# Changing an antibody interface with a PRC-barrel protein

The target was a PRC-barrel domain-containing protein from Halobacteriales.

Target sequence: MVAQFTDRHLGKRVVDHNGVEVGTVDDVRNGDLYVKVGPDADSETLSELHWDGTVNKEVHRLPDQYVSDITDTTVRITI

Starting antibody Fv, numbered sequentially along each chain: VH: QVQLQQSGDDLVKPGASVKLSCKASGYTFTKYAIDWIKQRPGQGLEWIGRIDPFDGYTYYNEIFKGKATLTVDISSSTAYIQLSSLSSEDSAVYFCARLGYGIYGLAYWGQGTSVTVSS VL: DIQMTQSPASLSASVGETVTITCRTSGDIGILLAWYQQKQGKSPQLLVYNANKLVDGVPSRFSGSGSVTQYTLKISSLQPEDFGNYYCQHFKSNPTTFGGGTKVEIK

Co-folded model of the target and the binder:
Amino acid sequence: MVAQFTDRHLGKRVVDHNGVEVGTVDDVRNGDLYVKVGPDADSETLSELHWDGTVNKEVHRLPDQYVSDITDTTVRITI
Amino acid sequence: QVQLQQSGDDLVKPGASVKLSCKASGYTFTKYAIDWIKQRPGQGLEWIGRIDPFDGYTYYNEIFKGKATLTVDISSSTAYIQLSSLSSEDSAVYFCARLGYGIYGLAYWGQGTSVTVSS
Amino acid sequence: DIQMTQSPASLSASVGETVTITCRTSGDIGILLAWYQQKQGKSPQLLVYNANKLVDGVPSRFSGSGSVTQYTLKISSLQPEDFGNYYCQHFKSNPTTFGGGTKVEIK
């Protein structure tokens, strides 16, 4: 899926395929979703997204290749 | 604390439908997905699917698409599975289950509901 | 879909013996594996999560190990209450399937 996301997705939950919340959409820049990582995010999911690097930042770009679906409330990812 | 209380056992006729319930308590219902698992007599565990109670979003094992329909009622903190077009292969115990906090493992299980499809 | 091959399908052992149950996966699942014990007529109970972490209250004679595609559950010094069925489950991708099960019986 090649997606150009809009700010209508701001504030949506980001949830992995096991139903675990990873974070929330914090920003949309140049058609990309930026996710603020939540307290319940699983370390394996963060590693797969490359959000567990040596720089401790709370907001990360979500590559569109991981987005499997977006509903009115939720962005779902494949990992 | 966390409890998943399932509905009572059912005896049903072939071709009918049945709707089983799983009432959750002891946690915020919309924070965790509910998994459904089938176990035929003397057989192993089969994952049916998962529902996110927050918005009702579902994942299905492909072999159960068209057989099982997962829903939730947030106001009663209850998840449901509807099984359609019942046949003898649907005779089984059906469990609901939920992940433990911060882990990959189903830490909380309902007691199971036995469905028997009589010929 | 990731296939789960659990072995053996059944085993017989005496109290005090050590037994090992194996789960092999068709793809890399990392640490996303759980082990369950199920007694006759009861719901499964989680024993091990994240491949090698023991649930609080589970006896230390249970241990999980493995990575990538091969995982084991070891029961040291088998006790009478350990007889029953054991299942692995992966959480890498949907469907999050179970292994075929291992029945552990008293010899």

All structures and binding changes described here were predicted by computation, not observed in experiments.

## The heavy chain around target Arg76

The first design had asparagine in place of heavy Arg50, leucine in place of heavy Asp55 and aspartate in place of heavy Tyr59. In this variant, predicted recognition of the target was far poorer. In the parent sequence, meaning the best design so far, Arg50 hydrogen-bonded to target His17 and Asn18. Asp55 bonded to target Thr71, Thr73 and Thr74 and formed a salt bridge with target Arg76, which Tyr59 also bonded. The variant could not be placed reliably on the target, so damage to this polar network was only a likely explanation.

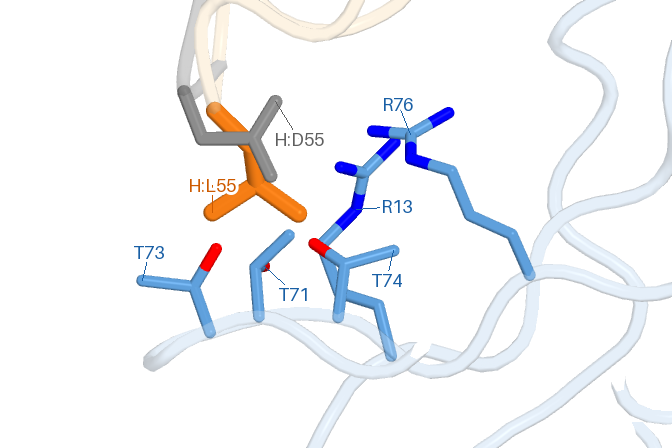
Leucine (orange) in place of heavy Asp55 (gray), laid onto the parent pose, with target Thr71, Thr73, Thr74 and Arg76 in blue. Here and below, any dashes link polar atoms that lie close in one sampled model; only those that persist from model to model count as bonds in the text.

The next design combined leucine in place of heavy Asp55, glutamate in place of heavy Tyr59 and phenylalanine in place of heavy Tyr101. Relative to the parent sequence, these changes made the modelled interaction much weaker. No dependable structure emerged, but leucine could not pair with target Arg76, and phenylalanine lacked the hydroxyl of Tyr101, which had bonded to target Asp40.

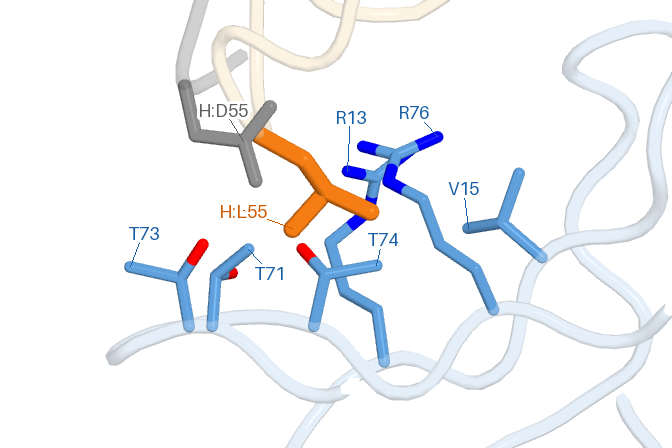
Leucine in place of heavy Asp55, overlaid on the parent pose near target Val15, Thr73, Thr74 and Arg76.

Phenylalanine in place of heavy Tyr57 was assessed with asparagine in place of light Ser93 and tyrosine in place of light Asn94. Predicted binding was far weaker than that of the parent sequence. Tyr57 had hydrogen-bonded to target Asp69 while lying against Thr71 and Arg76, and both light residues had bonded to target His17. With the new arrangement uncertain, either site could have been responsible.

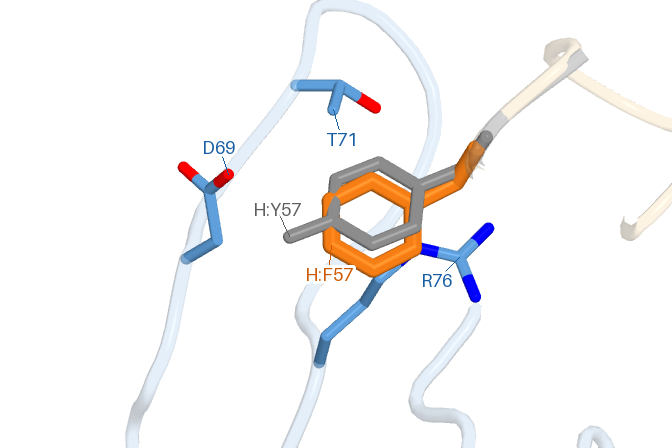
Phenylalanine in place of heavy Tyr57, overlaid on the parent pose beside target Asp69, Thr71 and Arg76.

A design with serine in place of heavy Arg50, phenylalanine in place of heavy Tyr57 and leucine in place of light Ile31 showed a large loss in computed affinity. Its contacts could not be established. Ile31 had only grazed target Glu44, so suspicion fell on the heavy changes: serine was probably too short to reach target His17 and Asn18, and phenylalanine offered no hydroxyl to target Asp69.

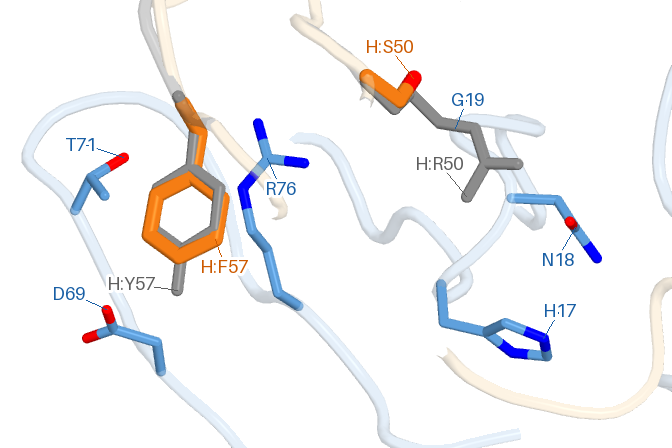
Serine and phenylalanine in place of heavy Arg50 and Tyr57, on the parent pose with target His17, Asn18, Asp69 and Arg76.

With alanine in place of heavy Asp55, valine in place of heavy Tyr59 and phenylalanine in place of heavy Leu99, predicted recognition was much poorer. The model gave no trustworthy pose. Alanine and valine could not reproduce the polar bonds to target Arg76, and phenylalanine may have crowded target Asn18 and Val20, which Leu99 had brushed.

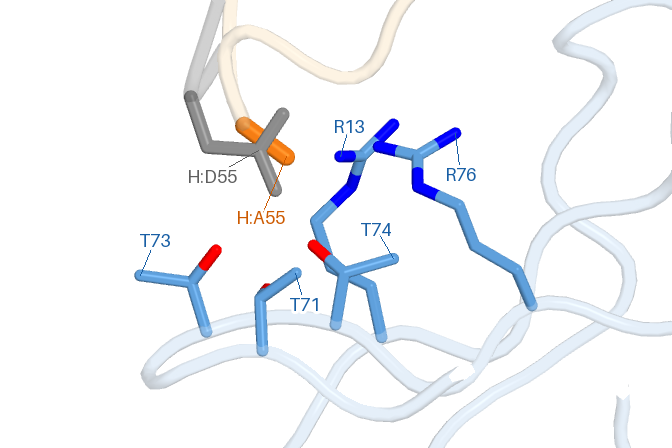
Alanine in place of heavy Asp55, on the parent pose near target Thr71, Thr73, Thr74 and Arg76.

## The sites facing target Arg13 and Glu44

Methionine in place of heavy Asp52, lysine in place of light Leu32 and histidine in place of light Thr96 together made the modelled interaction far weaker. Asp52 had formed salt bridges with target Arg13 and Arg76, whereas Leu32 had rested against target Glu44 and Thr96 had scarcely reached target Asn18. Removing the acid between the arginines was a plausible cause, although the new contacts were unresolved.

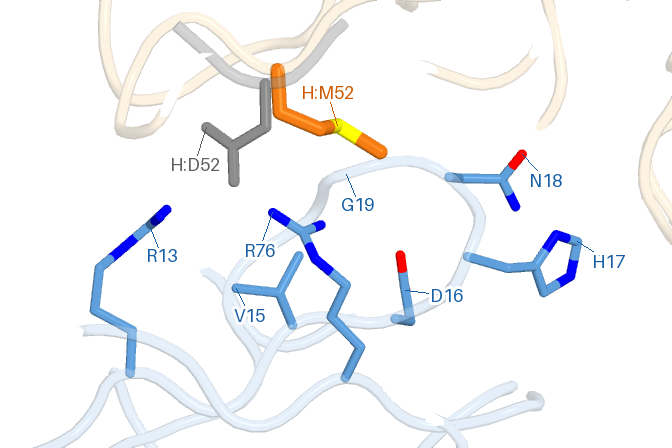
Methionine in place of heavy Asp52, with target Arg13, His17, Asn18 and Arg76.

Another design carried tryptophan in place of heavy Phe54, phenylalanine in place of heavy Tyr59 and aspartate in place of light Leu32. Its predicted binding was much weaker than that of the parent sequence, and its orientation was uncertain. Tryptophan may have been too bulky for the place Phe54 occupied against target Arg13 and Thr73. Position 59 also lost its hydroxyl near target Arg76, and the new aspartate risked repulsion from target Glu44.

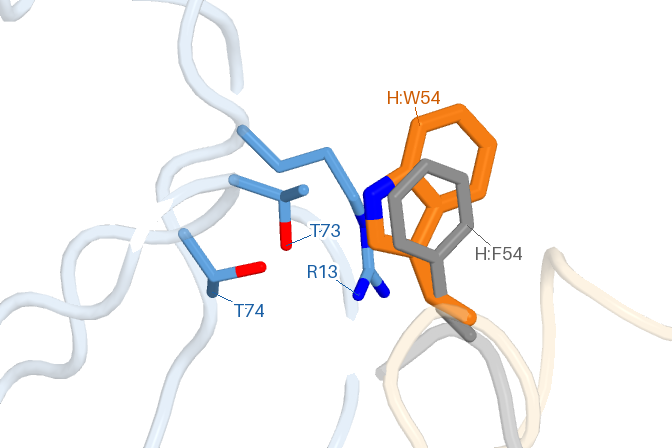
Tryptophan in place of heavy Phe54, beside target Arg13, Thr73 and Thr74.

## Target Asn18 and the stretch from Asp40 to Glu48

Arginine in place of heavy Tyr101, valine in place of light Leu33 and arginine in place of light Phe91 gave a gain in computed affinity. Arg101 turned a hydrogen bond with target Asp40 into a salt bridge. Arg91 kept the backbone bonds to target His17 and Asn18 and added a side-chain bond to Asn18, while position 33 stayed out of steady contact. Nearby, heavy Tyr104 settled against target Val20 and light Lys92 paired with target Glu48. Positive charge appeared to suit this acidic surface, although no change was isolated. All three entered the parent sequence.

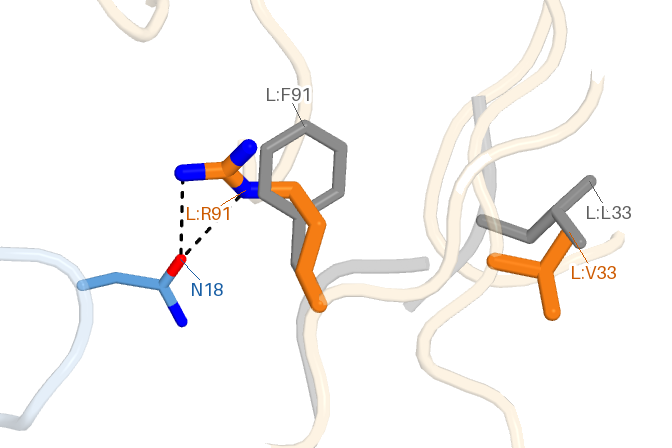
Arginine and valine in place of light Phe91 and Leu33, with target Asn18.

With lysine in place of light Leu32 as the only change, predicted recognition was better. Like leucine, lysine lay against target Glu44, but its charged tip also formed a salt bridge with Glu48 on the same helix. This apparently outweighed the loss of close packing between light Arg91 and target Asn18, and Lys32 was kept. The earlier loss involving this lysine therefore probably reflected its companion changes or the different parent sequence.

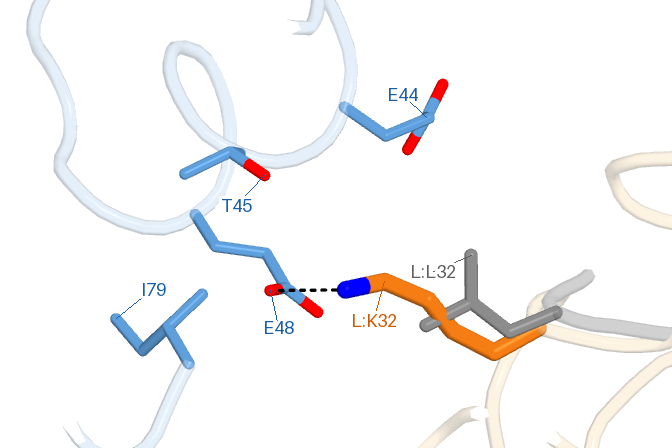
Lysine in place of light Leu32, beside target Glu44, Thr45, Glu48 and Ile79.

## The heavy loop beside target Thr73

Serine in place of heavy Thr30, phenylalanine in place of heavy Tyr32 and serine in place of heavy Asp55 made the modelled interaction far weaker than that of the parent sequence. No reliable complex was obtained. Of the replaced residues, only Asp55 had steadily engaged the target, at Thr73, Thr74 and Arg76, which suggested that a neutral hydroxyl was a poor substitute for its carboxylate.

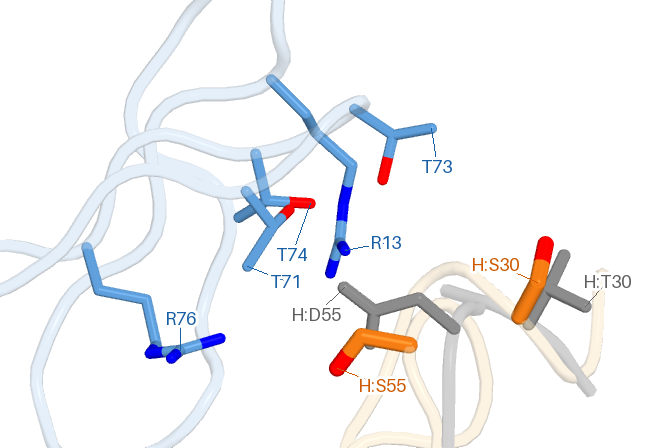
Serines in place of heavy Asp55 and Thr30, with target Thr73, Thr74 and Arg76.

Tyrosine in place of heavy Phe54 was assessed alone, and predicted binding was about on par with that of the parent sequence. The ring still lay against target Arg13 and Thr73, and the added hydroxyl found no bonding partner. Light Arg91 regained its packing with target Asn18, without evident benefit. Phe54 was retained.

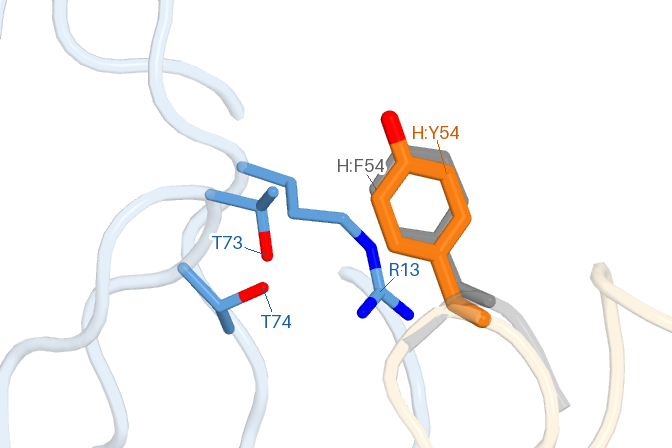
Tyrosine in place of heavy Phe54, beside target Arg13, Thr73 and Thr74.

## The heavy and light CDR3 loops

A design with serine in place of heavy Gly102, proline in place of heavy Tyr104 and phenylalanine in place of light Arg91 showed essentially no change in computed affinity. Tyr104 had hydrogen-bonded to target Asp16 and Thr45 and nestled among Asn18, Val20 and Asp42, whereas proline merely grazed Asp42. Ser102 made no steady contact, and Phe91 kept only the backbone bond to target His17. The contacts did not explain why these losses cost so little. The changes were not adopted.

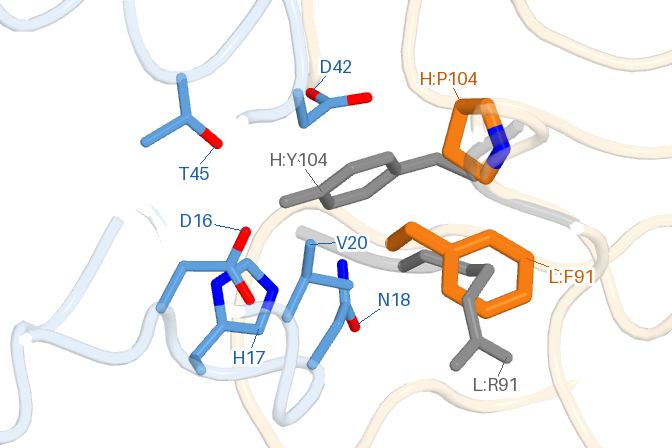
Proline in place of heavy Tyr104 and phenylalanine in place of light Arg91, with target Asp16, His17, Asn18 and Asp42.

With aspartate in place of heavy Lys31, histidine in place of heavy Tyr104 and tyrosine in place of light Arg91, predicted recognition was far poorer. Yet His104 bonded to target Asp16 and Asp42, and Tyr91 kept its backbone bonds. The bonds lost, to target Thr45 and from the Arg91 side chain to target Asn18, had also been absent in the preceding design. Position 31 gave up only a faint contact with target Gly19, but reversing its charge near an acidic target may have mattered more than the contacts revealed.

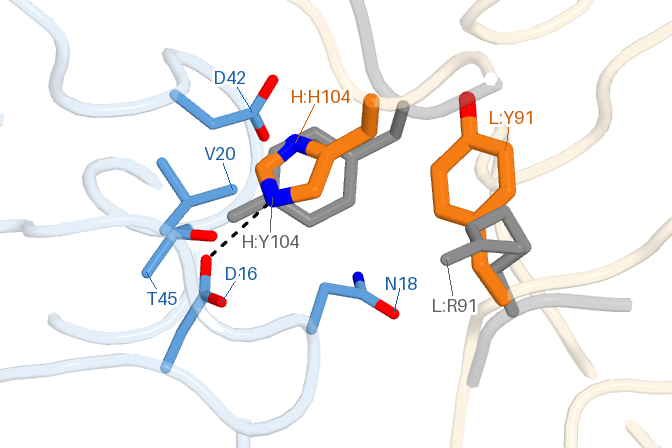
Histidine in place of heavy Tyr104 and tyrosine in place of light Arg91, with target Asp16, Asn18, Asp42 and Thr45.

Valine in place of heavy Ile103, arginine in place of heavy Tyr104 and asparagine in place of light Ser93 made the modelled interaction stronger. Arg104 left target Asp16, Asn18 and Val20, kept the bond to Thr45, lay along Glu44 and formed salt bridges with Asp42 and Glu48. Position 103 still made no steady contact and position 93 still only brushed target His17, so arginine was the likeliest contributor, though untested alone. The gain came although light Ile31 lost contact with target Glu44, light Arg91 its backbone bond to target Asn18, and light Lys92 its bridge to target Glu48. This design became the parent sequence.

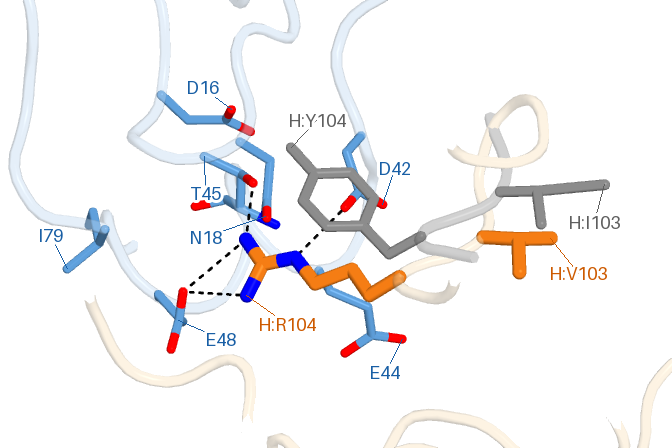
Arginine and valine in place of heavy Tyr104 and Ile103, with target Asp42, Glu44, Thr45 and Glu48.

## The target segment from Arg13 to Gly19

Serine in place of heavy Phe54 was assessed next, and predicted binding was weaker than that of the parent sequence. Serine gained a hydrogen bond to target Arg13 but surrendered the ring's contact with Arg13 and Thr73. Since tyrosine had been tolerated, a flat aromatic surface seemed more valuable here than a small polar group.

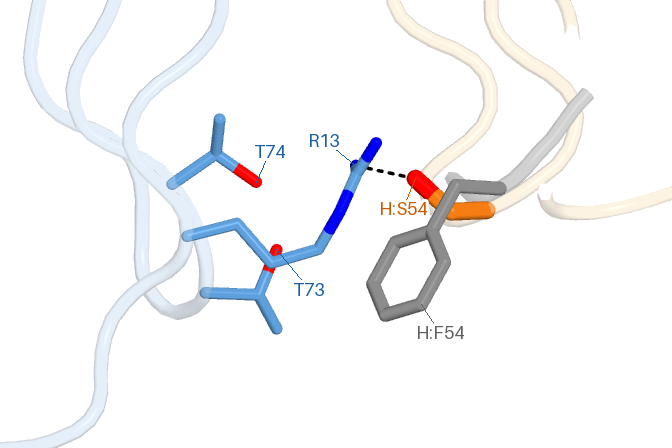
Serine in place of heavy Phe54, beside target Arg13, Thr73 and Thr74.

Threonine in place of heavy Ala33, asparagine in place of heavy Gly102 and leucine in place of light Arg91 gave a loss in computed affinity. Both heavy positions had made only glancing contacts. Now Thr33 bonded to the backbone of target Asn18 and met Gly19, and Asn102 bonded to target Ser43. Leu91 kept the backbone bond to target His17 but lost the bond to Asn18. Phenylalanine had lost that bond too with no net penalty, so the cause remained unclear. The parent sequence stood.

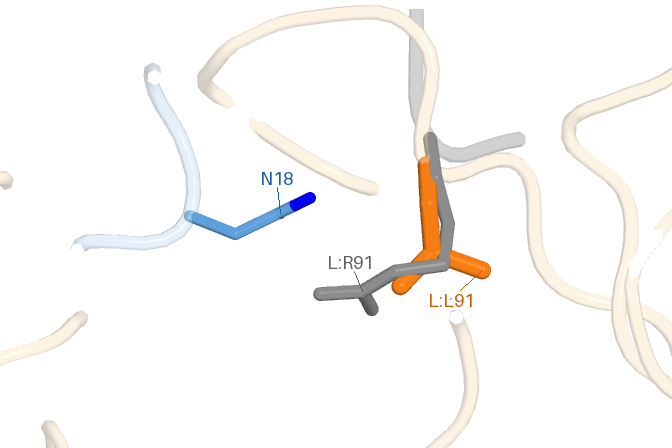
Leucine in place of light Arg91, beside target Asn18.

## The interface as a whole

The best design carried heavy Arg101, Val103 and Arg104 with light Lys32, Val33, Arg91 and Asn93. It was predicted to bind far better than the starting antibody, with moderate confidence in the modelled interface.

Final sequence: VH: QVQLQQSGDDLVKPGASVKLSCKASGYTFTKYAIDWIKQRPGQGLEWIGRIDPFDGYTYYNEIFKGKATLTVDISSSTAYIQLSSLSSEDSAVYFCARLGRGVRGLAYWGQGTSVTVSS VL: DIQMTQSPASLSASVGETVTITCRTSGDIGIKVAWYQQKQGKSPQLLVYNANKLVDGVPSRFSGSGSVTQYTLKISSLQPEDFGNYYCQHRKNNPTTFGGGTKVEIK

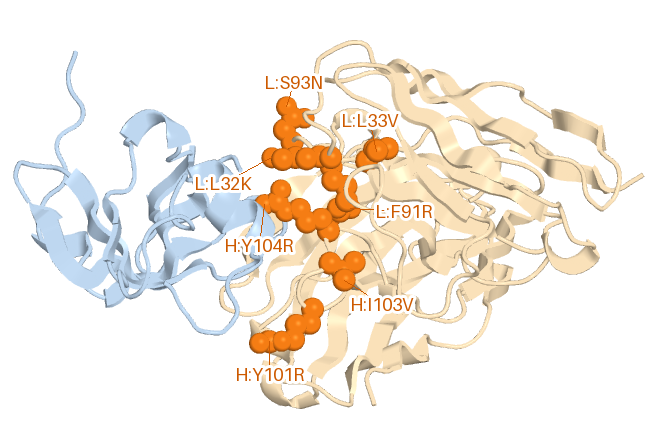
The final complex, with the target pale blue, the antibody pale orange and side chains that differ from the start as orange spheres.

The predictions favored matching charge to each region of the target. Around target Arg13 and Arg76, this meant acids at heavy 52 and 55, tyrosine at heavy 57, and phenylalanine or tyrosine at heavy 54. Along the acidic stretch, it meant long basic side chains: heavy Lys31 and Arg101 paired with target Asp40 in the final model, heavy Arg104 with Asp42 and Glu48, and light Lys32 with Glu48. Only Lys32 showed its benefit in isolation. The target's His17 and Asn18 loop was held by hydrogen bonds from heavy Arg50 and light Arg91 and Asn94, with nonpolar support from heavy Leu99.

The predictions disfavored shrinking heavy 54 to serine. On the less direct evidence of combined changes, they also disfavored replacing heavy Arg50, Asp52, Asp55, Tyr57 or Tyr59, and placing acids at heavy 31 or light 32. Additional hydrogen bonds did not ensure better predicted binding, whereas every design that improved added positive charge facing the target's acidic stretch and left the residues around target Arg76 unchanged.